# Editing an antibody Fv against a RinA family activator

The target was a RinA family phage transcriptional activator from Eubacteriales, possibly a single domain of the protein.

Target sequence: MSKPRYDWWSYVKGMIRRYPELRRRYGALREGRLTADYSGMPRGGGDGRAVEGLAIRELPSTSQREYEAVRRAVETTEHYRNGQERLKVIELVLWKKTHNLQGAALQIPCHVDTAKVWHGDFIRLVASYYGLMDE

Starting Fv: VH: EVQLVQSGAEVKKPGESLKISCKGSGYTFTDYNIGWVRQMPGKGLEWMGDINPATSRTYYSEKFKVQVTISADKSISTAYLQWSSLKASDTAMYYCARWSPYSSDPIDYWGQGTLVTVSS VL: DIVMTQTPLSLSVTPGQPASISCRSSQSLQKPGLPIELHWYLQKPGQSPQLLIYEADTRAEGVPDRFSGSGSGTDFTLKISRVEAEDVGVYYCMQDFTDPSTFGQGTKVEIK

The predicted pose of the binder on its target:
Amino acid sequence: MSKPRYDWWSYVKGMIRRYPELRRRYGALREGRLTADYSGMPRGGGDGRAVEGLAIRELPSTSQREYEAVRRAVETTEHYRNGQERLKVIELVLWKKTHNLQGAALQIPCHVDTAKVWHGDFIRLVASYYGLMDE
Amino acid sequence: EVQLVQSGAEVKKPGESLKISCKGSGYTFTDYNIGWVRQMPGKGLEWMGDINPATSRTYYSEKFKVQVTISADKSISTAYLQWSSLKASDTAMYYCARWSPYSSDPIDYWGQGTLVTVSS
Amino acid sequence: DIVMTQTPLSLSVTPGQPASISCRSSQSLQKPGLPIELHWYLQKPGQSPQLLIYEADTRAEGVPDRFSGSGSGTDFTLKISRVEAEDVGVYYCMQDFTDPSTFGQGTKVEIK
């Protein structure tokens, strides 16, 4: 696997690895739409001040921003040629972590160099949606 | 040397079925999507769809997905384009093409073309 | 669908003179952090199309350096610094940014 040139590479991989947990936390709110309180209540947020009785708008948390960046990357990738195969590489290598890139390539199947490209493409796409790359 | 060799020209009547072929050689067939581009007489190029031969997953232009079937037989490195019922408007040159599997996805090799003529 | 608009549709050039072909997309072809999904093909008379330029500005193998590509976003240009007789044919831009892949209408280049 080639060395990444970006100082955020490991951080973005970590964000992608956390996506199944982030999706569980934030995905239901997006799926159901936040119709209960549109008066400015932040996404994924409850009112943590119920004891005090004050409603304060919360800005999106870092974890919510991470969820949105990965979600957008998944949505974009689904529409690429070979989109399902590309996402399978991410699933096997980053989400389930059951395979390295060579093993994932065998499972798809595809050439290992192709799996490396798809893996790097997804990481850069997430980085861009999170605001770590110029377009 | 990479080659995509297509089956020969076809003269057909409306309502008939047709299956044309494209054989790839000089590369690992399952490493690249292969598919079809239509060129109607005197017109430009239209992407019809392609297939990943390793997974058999197909990708169709919405315009063509109910009109044609794209398939591949990886054991003989061959892709197919088929119609169940031809129309006169299907008269065109049909090219098979190989797509790079990378994010840029250029078509890097083309077949010689198969002329399909449908007339009553 | 992304509409690709080429100008001019026809171009008559004196041998040895430059030629320039414009391709405009109906939306940006810029993927964040990834190569531009804009490619150029030449279809010489009686032949299959062939790849000239990929990723907006990269020459395919065997393509002479008199061909160059440039552009970003929605506006792209193919230039031929000195047109030769073998450059006659129809030039197409193509996007593969989103499904369906689409081609421009083509630009016919002829020698005066």
């Amino acid at each position: 696997m080639s060395k990444p040139r970006y100082d955020w590479w490991s951080y973005v991989k970590g964000m992608i690895r956390r996506y199944p947990e982030l999706r569980r936390r934030y995905g239901a709110l997006r799926e159901g739409r936040l119709t209960a309180d549109y008066s400015g209540m932040p996404r994924g947020g409850g009112d943590g001040r119920a004891v005090e009785g004050l409603a304060i708008r919360e800005l999106p948390s870092t974890s919510q921003r991470e969820y949105e960046a990965v979600r957008r990357a998944v949505e974009t990738t689904e529409h690429y040629r070979n989109g399902q195969e590309r996402l399978k590489v991410i699933e096997l290598v980053l989400w389930k972590k059951t395979h390295n890139l060579q093993g994932a390539a065998l499972q798809i199947p595809c050439h290992v160099d192709t799996a490396k490209v798809w893996h790097g493409d997804f990481i850069r796409l997430v980085a861009s949606y999170y605001g770590l790359m110029d377009e | 040397e990479v080659q995509l060799v297509q089956s020969g020209a076809e003269v057909k009547k409306p309502g008939e079925s047709l299956k044309i072929s494209c054989k790839g050689s000089g590369y690992t067939f399952t490493d690249y999507n292969i598919g079809w581009v239509r060129q109607m007489p005197g017109k430009g190029l239209e992407w019809m769809g392609d297939i990943n031969p390793a997974t058999s997953r197909t990708y169709y232009s919405e315009k063509f997905k109910v009109q044609v079937t794209i398939s591949a037989d990886k054991s003989i490195s061959t892709a197919y384009l088929q119609w169940s019922s031809l129309k006169a408007s299907d008269t065109a040159m049909y090219y098979c093409a190989r797509w790079s599997p990378y994010s840029s996805d250029p078509i890097d090799y083309w077949g010689q073309g198969t002329l399909v003529t449908v007339s009553s | 669908d992304i509409v690709m608009t080429q100008t001019p549709l026809s171009l008559s050039v004196t041998p040895g003179q430059p030629a320039s072909i414009s391709c405009r997309s109906s939306q940006s072809l810029q993927k964040p952090g990834l190569p531009i999904e804009l490619h150029w093909y030449l279809q010489k008379p009686g032949q299959s199309p062939q790849l000239l330029i990929y990723e907006a500005d990269t020459r395919a193998e065997g393509v002479p350096d008199r061909f160059s590509g440039s552009g970003s976003g929605t506006d792209f240009t193919l230039k031929i610094s000195r047109v030769e007789a073998e450059d006659v044919g129809v030039y197409y831009c193509m996007q593969d940014f989103t499904d369906p892949s689409t081609f421009g209408q083509g630009t016919k280049v002829e020698i005066k």

The site combined helices and loops, mainly target H79 to R86 and parts of I108 to E135. All structures and binding effects described here were predicted by computation, and none was measured. Binder residues are marked VH or VL and numbered sequentially along each chain.

## Round 1: VH T55N

Predicted affinity fell with VH T55N. In CDR-H2, the threonine had hydrogen-bonded to target E85 and packed against E85 and I108. Asparagine yielded no reliable pose, perhaps because it lacks threonine's compact pairing of hydroxyl and methyl groups. The starting design remained the incumbent.

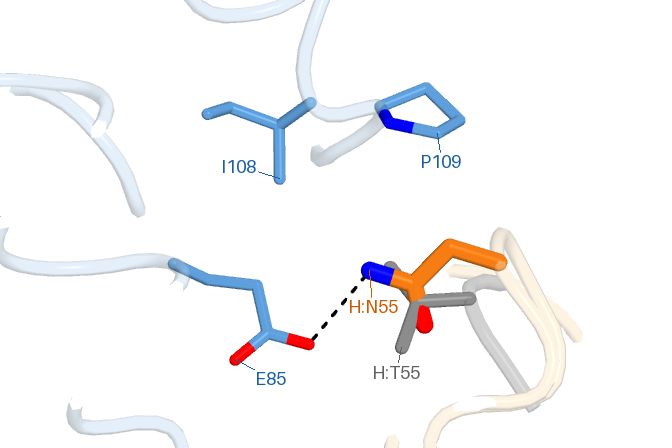
VH T55N beside target E85, I108 and P109, with the old side chain gray, the new one orange and target residues blue. Here and below, any dashes link polar atoms that lie close in one sampled model; a bond that most other predictions lack is treated as absent in the text.

## Round 2: VH N33E

VH N33E weakened the modelled interaction and was dropped. The CDR-H1 asparagine had rested against target R81 and hydrogen-bonded to N82. The variant could not be placed confidently. Although glutamate can pair with arginine, its extra length and lack of a hydrogen-bond donor may have suited this spot poorly.

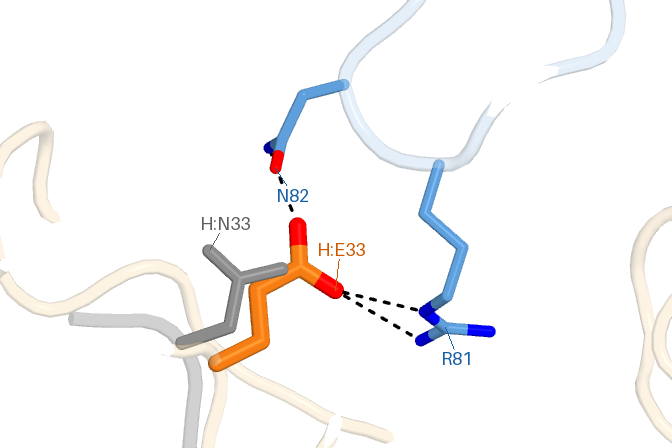
VH N33E with target R81 and N82.

## Round 3: VL P32L

VL P32L left predicted affinity about level, so the incumbent stayed. The CDR-L1 proline had touched target E135, and leucine reached S128 and D134 as well. Meanwhile, VH A54 lost contact with target P109, possibly offsetting the wider packing.

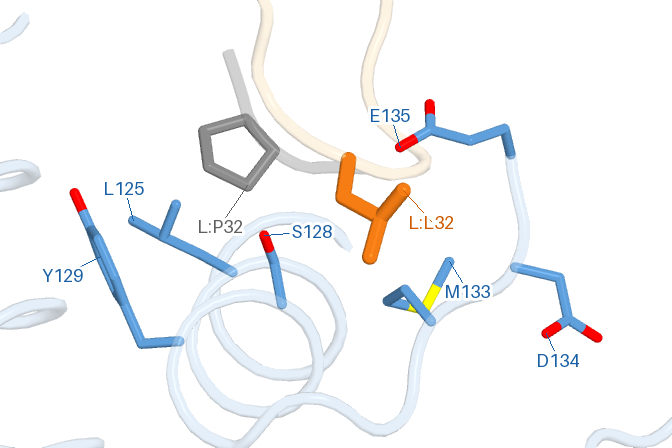
VL P32L with target residues including S128, D134 and E135.

## Round 4: VL D96L

The modelled interaction got weaker with VL D96L, which was set aside. The CDR-L3 aspartate had formed a salt bridge with target R81. Leucine gave no dependable pose, suggesting that nonpolar bulk fitted badly beside that arginine.

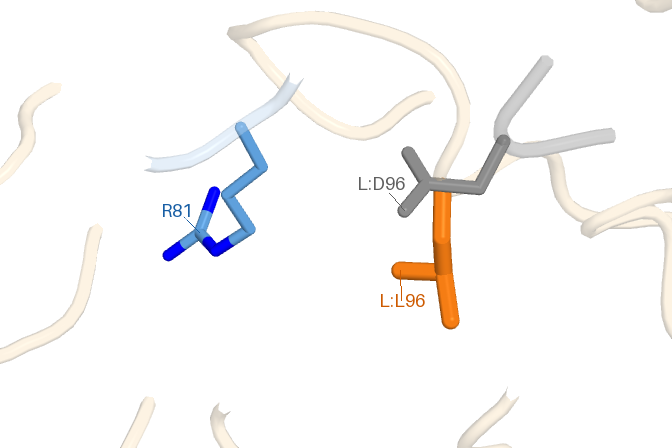
VL D96L beside target R81.

## Round 5: VH D31N

Predicted affinity rose with VH D31N, and this variant became the incumbent. Both side chains lay against target H111 from CDR-H1, so the contacts did not explain the gain. A neutral amide of similar size may have been easier to shield from water than a carboxylate.

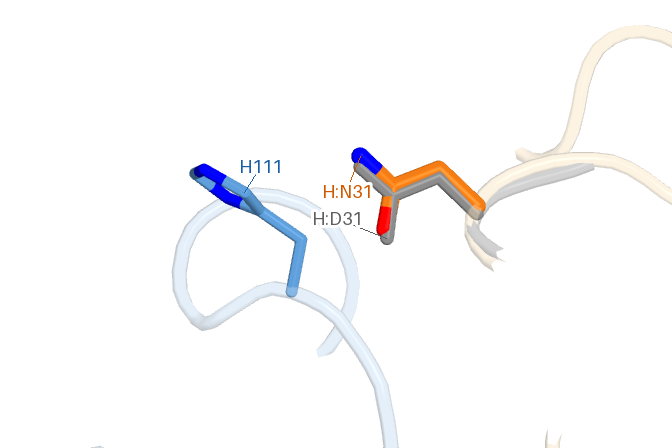
VH D31N beside target H111.

## Round 6: VL D96A

VL D96A made little difference to predicted affinity and was not kept. Alanine gave up the salt bridge and only grazed target R81.

CDR-H3 contacts shifted too. VH D105 gained a salt bridge to target R86, VH Y102 moved from target V117 to D113 and T114, and hydrogen bonds from the VH P101 backbone to target W118 and from VH S103 to target D121 disappeared. This rearrangement may have compensated for the missing charge pair.

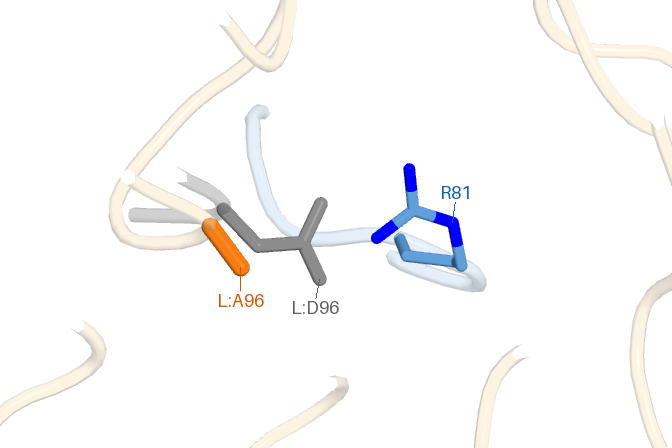
VL D96A beside target R81.

## Round 7: VL D96Q

With VL D96Q, predicted affinity fell sharply, and the incumbent stood. Glutamine removed the charge facing target R81, and no trustworthy pose emerged. Since alanine had been tolerated and leucine had not, extra bulk seemed a likelier cause than charge loss alone.

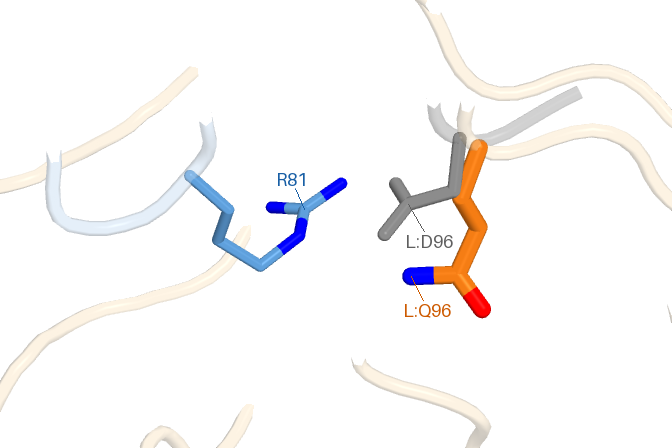
VL D96Q beside target R81.

## Round 8: VH W99Y

VH W99Y lowered predicted affinity and was discarded. The CDR-H3 tryptophan had packed against target R81, whereas the tyrosine variant's placement was uncertain. The broad indole probably offered the arginine a better surface than a single ring could.

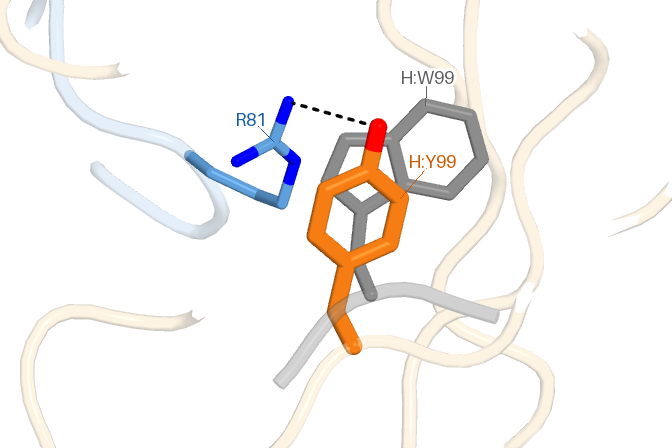
VH W99Y beside target R81.

## Round 9: VH N31L

The modelled interaction became much weaker with VH N31L, so asparagine stayed. It had lain against target H111, while leucine produced no reliable pose. With asparagine ahead of both aspartate and leucine, this position appeared to prefer polarity without charge.

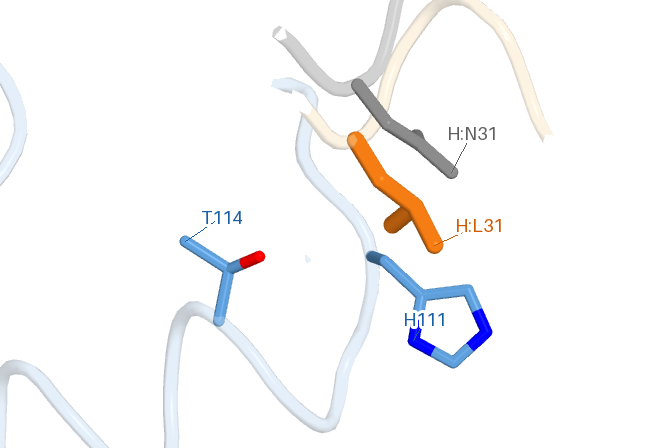
VH N31L with target H111 and T114.

## Round 10: VH R57Y

Predicted affinity held roughly steady with VH R57Y, leaving the incumbent in place. In CDR-H2, tyrosine preserved arginine's packing against target Q84 and E85 but lost the salt bridge to E85. Other changes may have balanced out: for example, VH Y102 gained contact with target T114, while VH N31 left target H111.

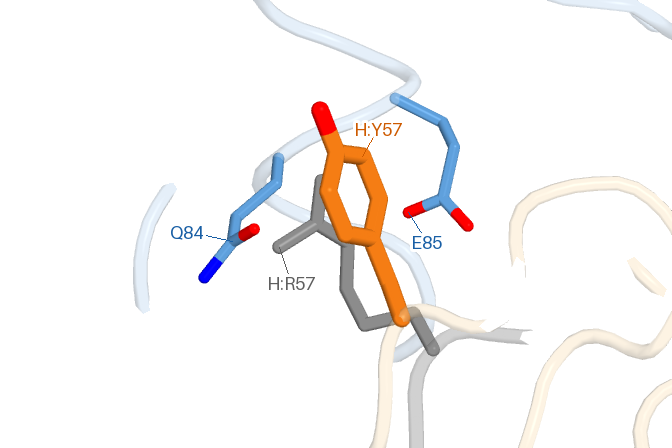
VH R57Y with target Q84 and E85.

## Round 11: VH S103D

VH S103D caused a steep fall in predicted affinity and was rejected. The CDR-H3 serine had hydrogen-bonded to target D121. Aspartate left the pose unresolved, plausibly because it brought two negative charges together.

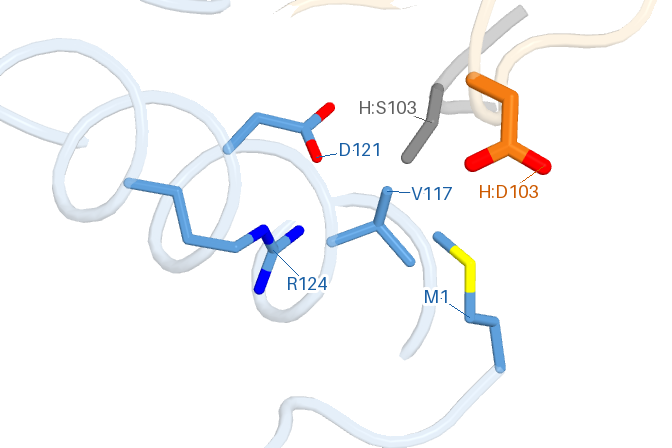
VH S103D with target M1, V117, D121 and R124.

## Round 12: VH T55S

VH T55S greatly weakened the modelled interaction, and threonine was retained. Serine kept a hydroxyl that could in principle bond to target E85, yet gave no confident placement. Together with round 1, this suggested that threonine's branched shape and packing against target E85 and I108 mattered.

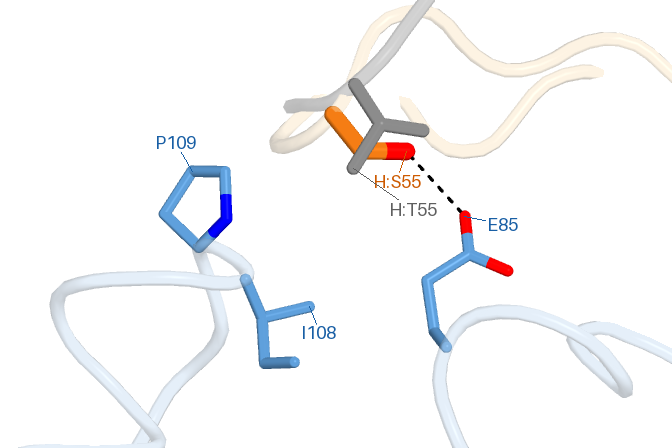
VH T55S with target E85, I108 and P109.

## Round 13: VL D99L

With VL D99L, predicted affinity rose sharply, and the edit joined VH D31N in the incumbent. The backbone hydrogen bond between this CDR-L3 position and target H79 survived, and leucine added packing against H79, Y80 and R81. Covering those rings and the arginine's aliphatic stem probably drove the gain.

Elsewhere, VH D105 formed a salt bridge with target R86, while VH S103 lost its bond to target D121 and VL P32 left target L125.

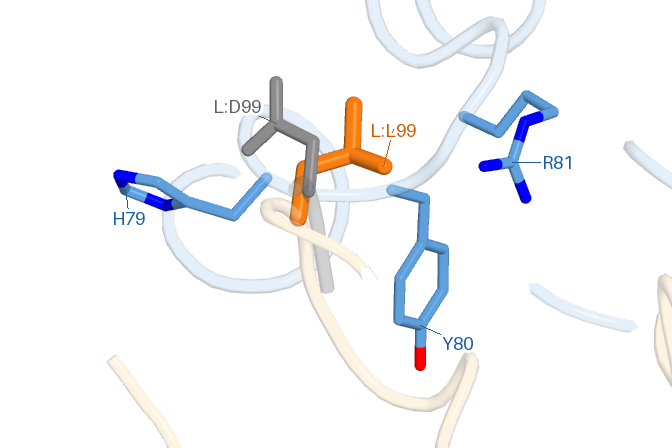
VL D99L with target H79, Y80 and R81.

## Round 14: VH R57T

The modelled interaction was essentially unchanged by VH R57T, which was not carried forward. Threonine replaced arginine's packing and salt bridge with a hydrogen bond to target E85, and VH Y59 gained one to the backbone of target Q84. As in round 10, positive charge here seemed dispensable.

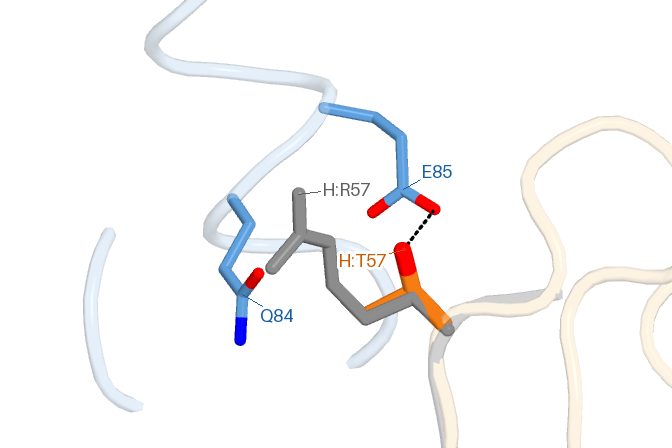
VH R57T with target Q84 and E85.

## Round 15: VH A54W

Predicted affinity fell with VH A54W, so the incumbent kept alanine. This CDR-H2 residue had touched target P109, and tryptophan reached C110 too. The added contact did not explain the decline, though fitting so large a ring may have strained the loop.

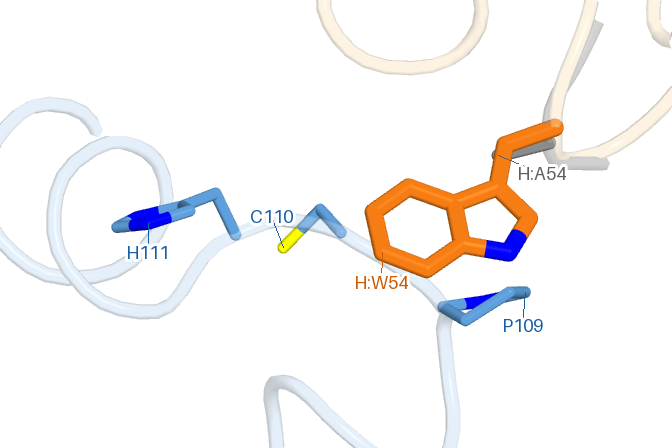
VH A54W with target P109, C110 and H111.

## Round 16: VL E37R

VL E37R strengthened the modelled interaction and entered the incumbent. The CDR-L1 glutamate had made no consistent target contact. Arginine formed a salt bridge with target D121, which apparently outweighed its closeness to the positive target R86. VH Y102 also gained packing against target D113 and T114 and a hydrogen bond to T114, while VL T98 lost its bond to the backbone of target H79.

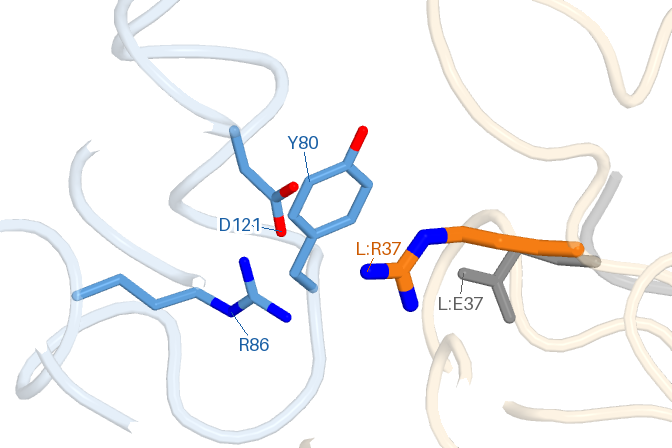
VL E37R with target Y80, R86 and D121.

## The best design and what the target favored

The best design carried VH D31N, VL D99L and VL E37R. Its interface was confidently modelled, and its predicted affinity was far above that of the start.

Final Fv: VH: EVQLVQSGAEVKKPGESLKISCKGSGYTFTNYNIGWVRQMPGKGLEWMGDINPATSRTYYSEKFKVQVTISADKSISTAYLQWSSLKASDTAMYYCARWSPYSSDPIDYWGQGTLVTVSS VL: DIVMTQTPLSLSVTPGQPASISCRSSQSLQKPGLPIRLHWYLQKPGQSPQLLIYEADTRAEGVPDRFSGSGSGTDFTLKISRVEAEDVGVYYCMQDFTLPSTFGQGTKVEIK

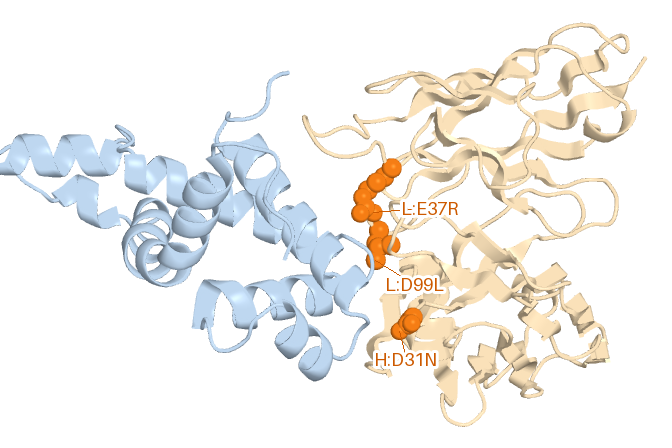
The final complex, with the target pale blue, the binder pale orange and side chains that differ from the start as orange spheres.

Target R81 anchored the modelled interface, surrounded by VH N33, D50, W99 and D105 and VL D96, L99 and S101. Target E85 formed a second hub, held by VH N52, T55, R57 and Y59.

The predictions favored a nonpolar leucine at VL 99, a long positive side chain at VL 37 facing target D121, and neutral amides at VH 31 and 33. They also favored keeping the broad tryptophan at VH 99, the branched threonine at VH 55 and a small residue at VH 54. VH 57 and VL 32 tolerated the alternatives tried, without benefit. The changes to avoid, by these predictions, were larger neutral side chains at VL 96, acids at VH 33 or 103, leucine at VH 31 and a bulky ring at VH 54.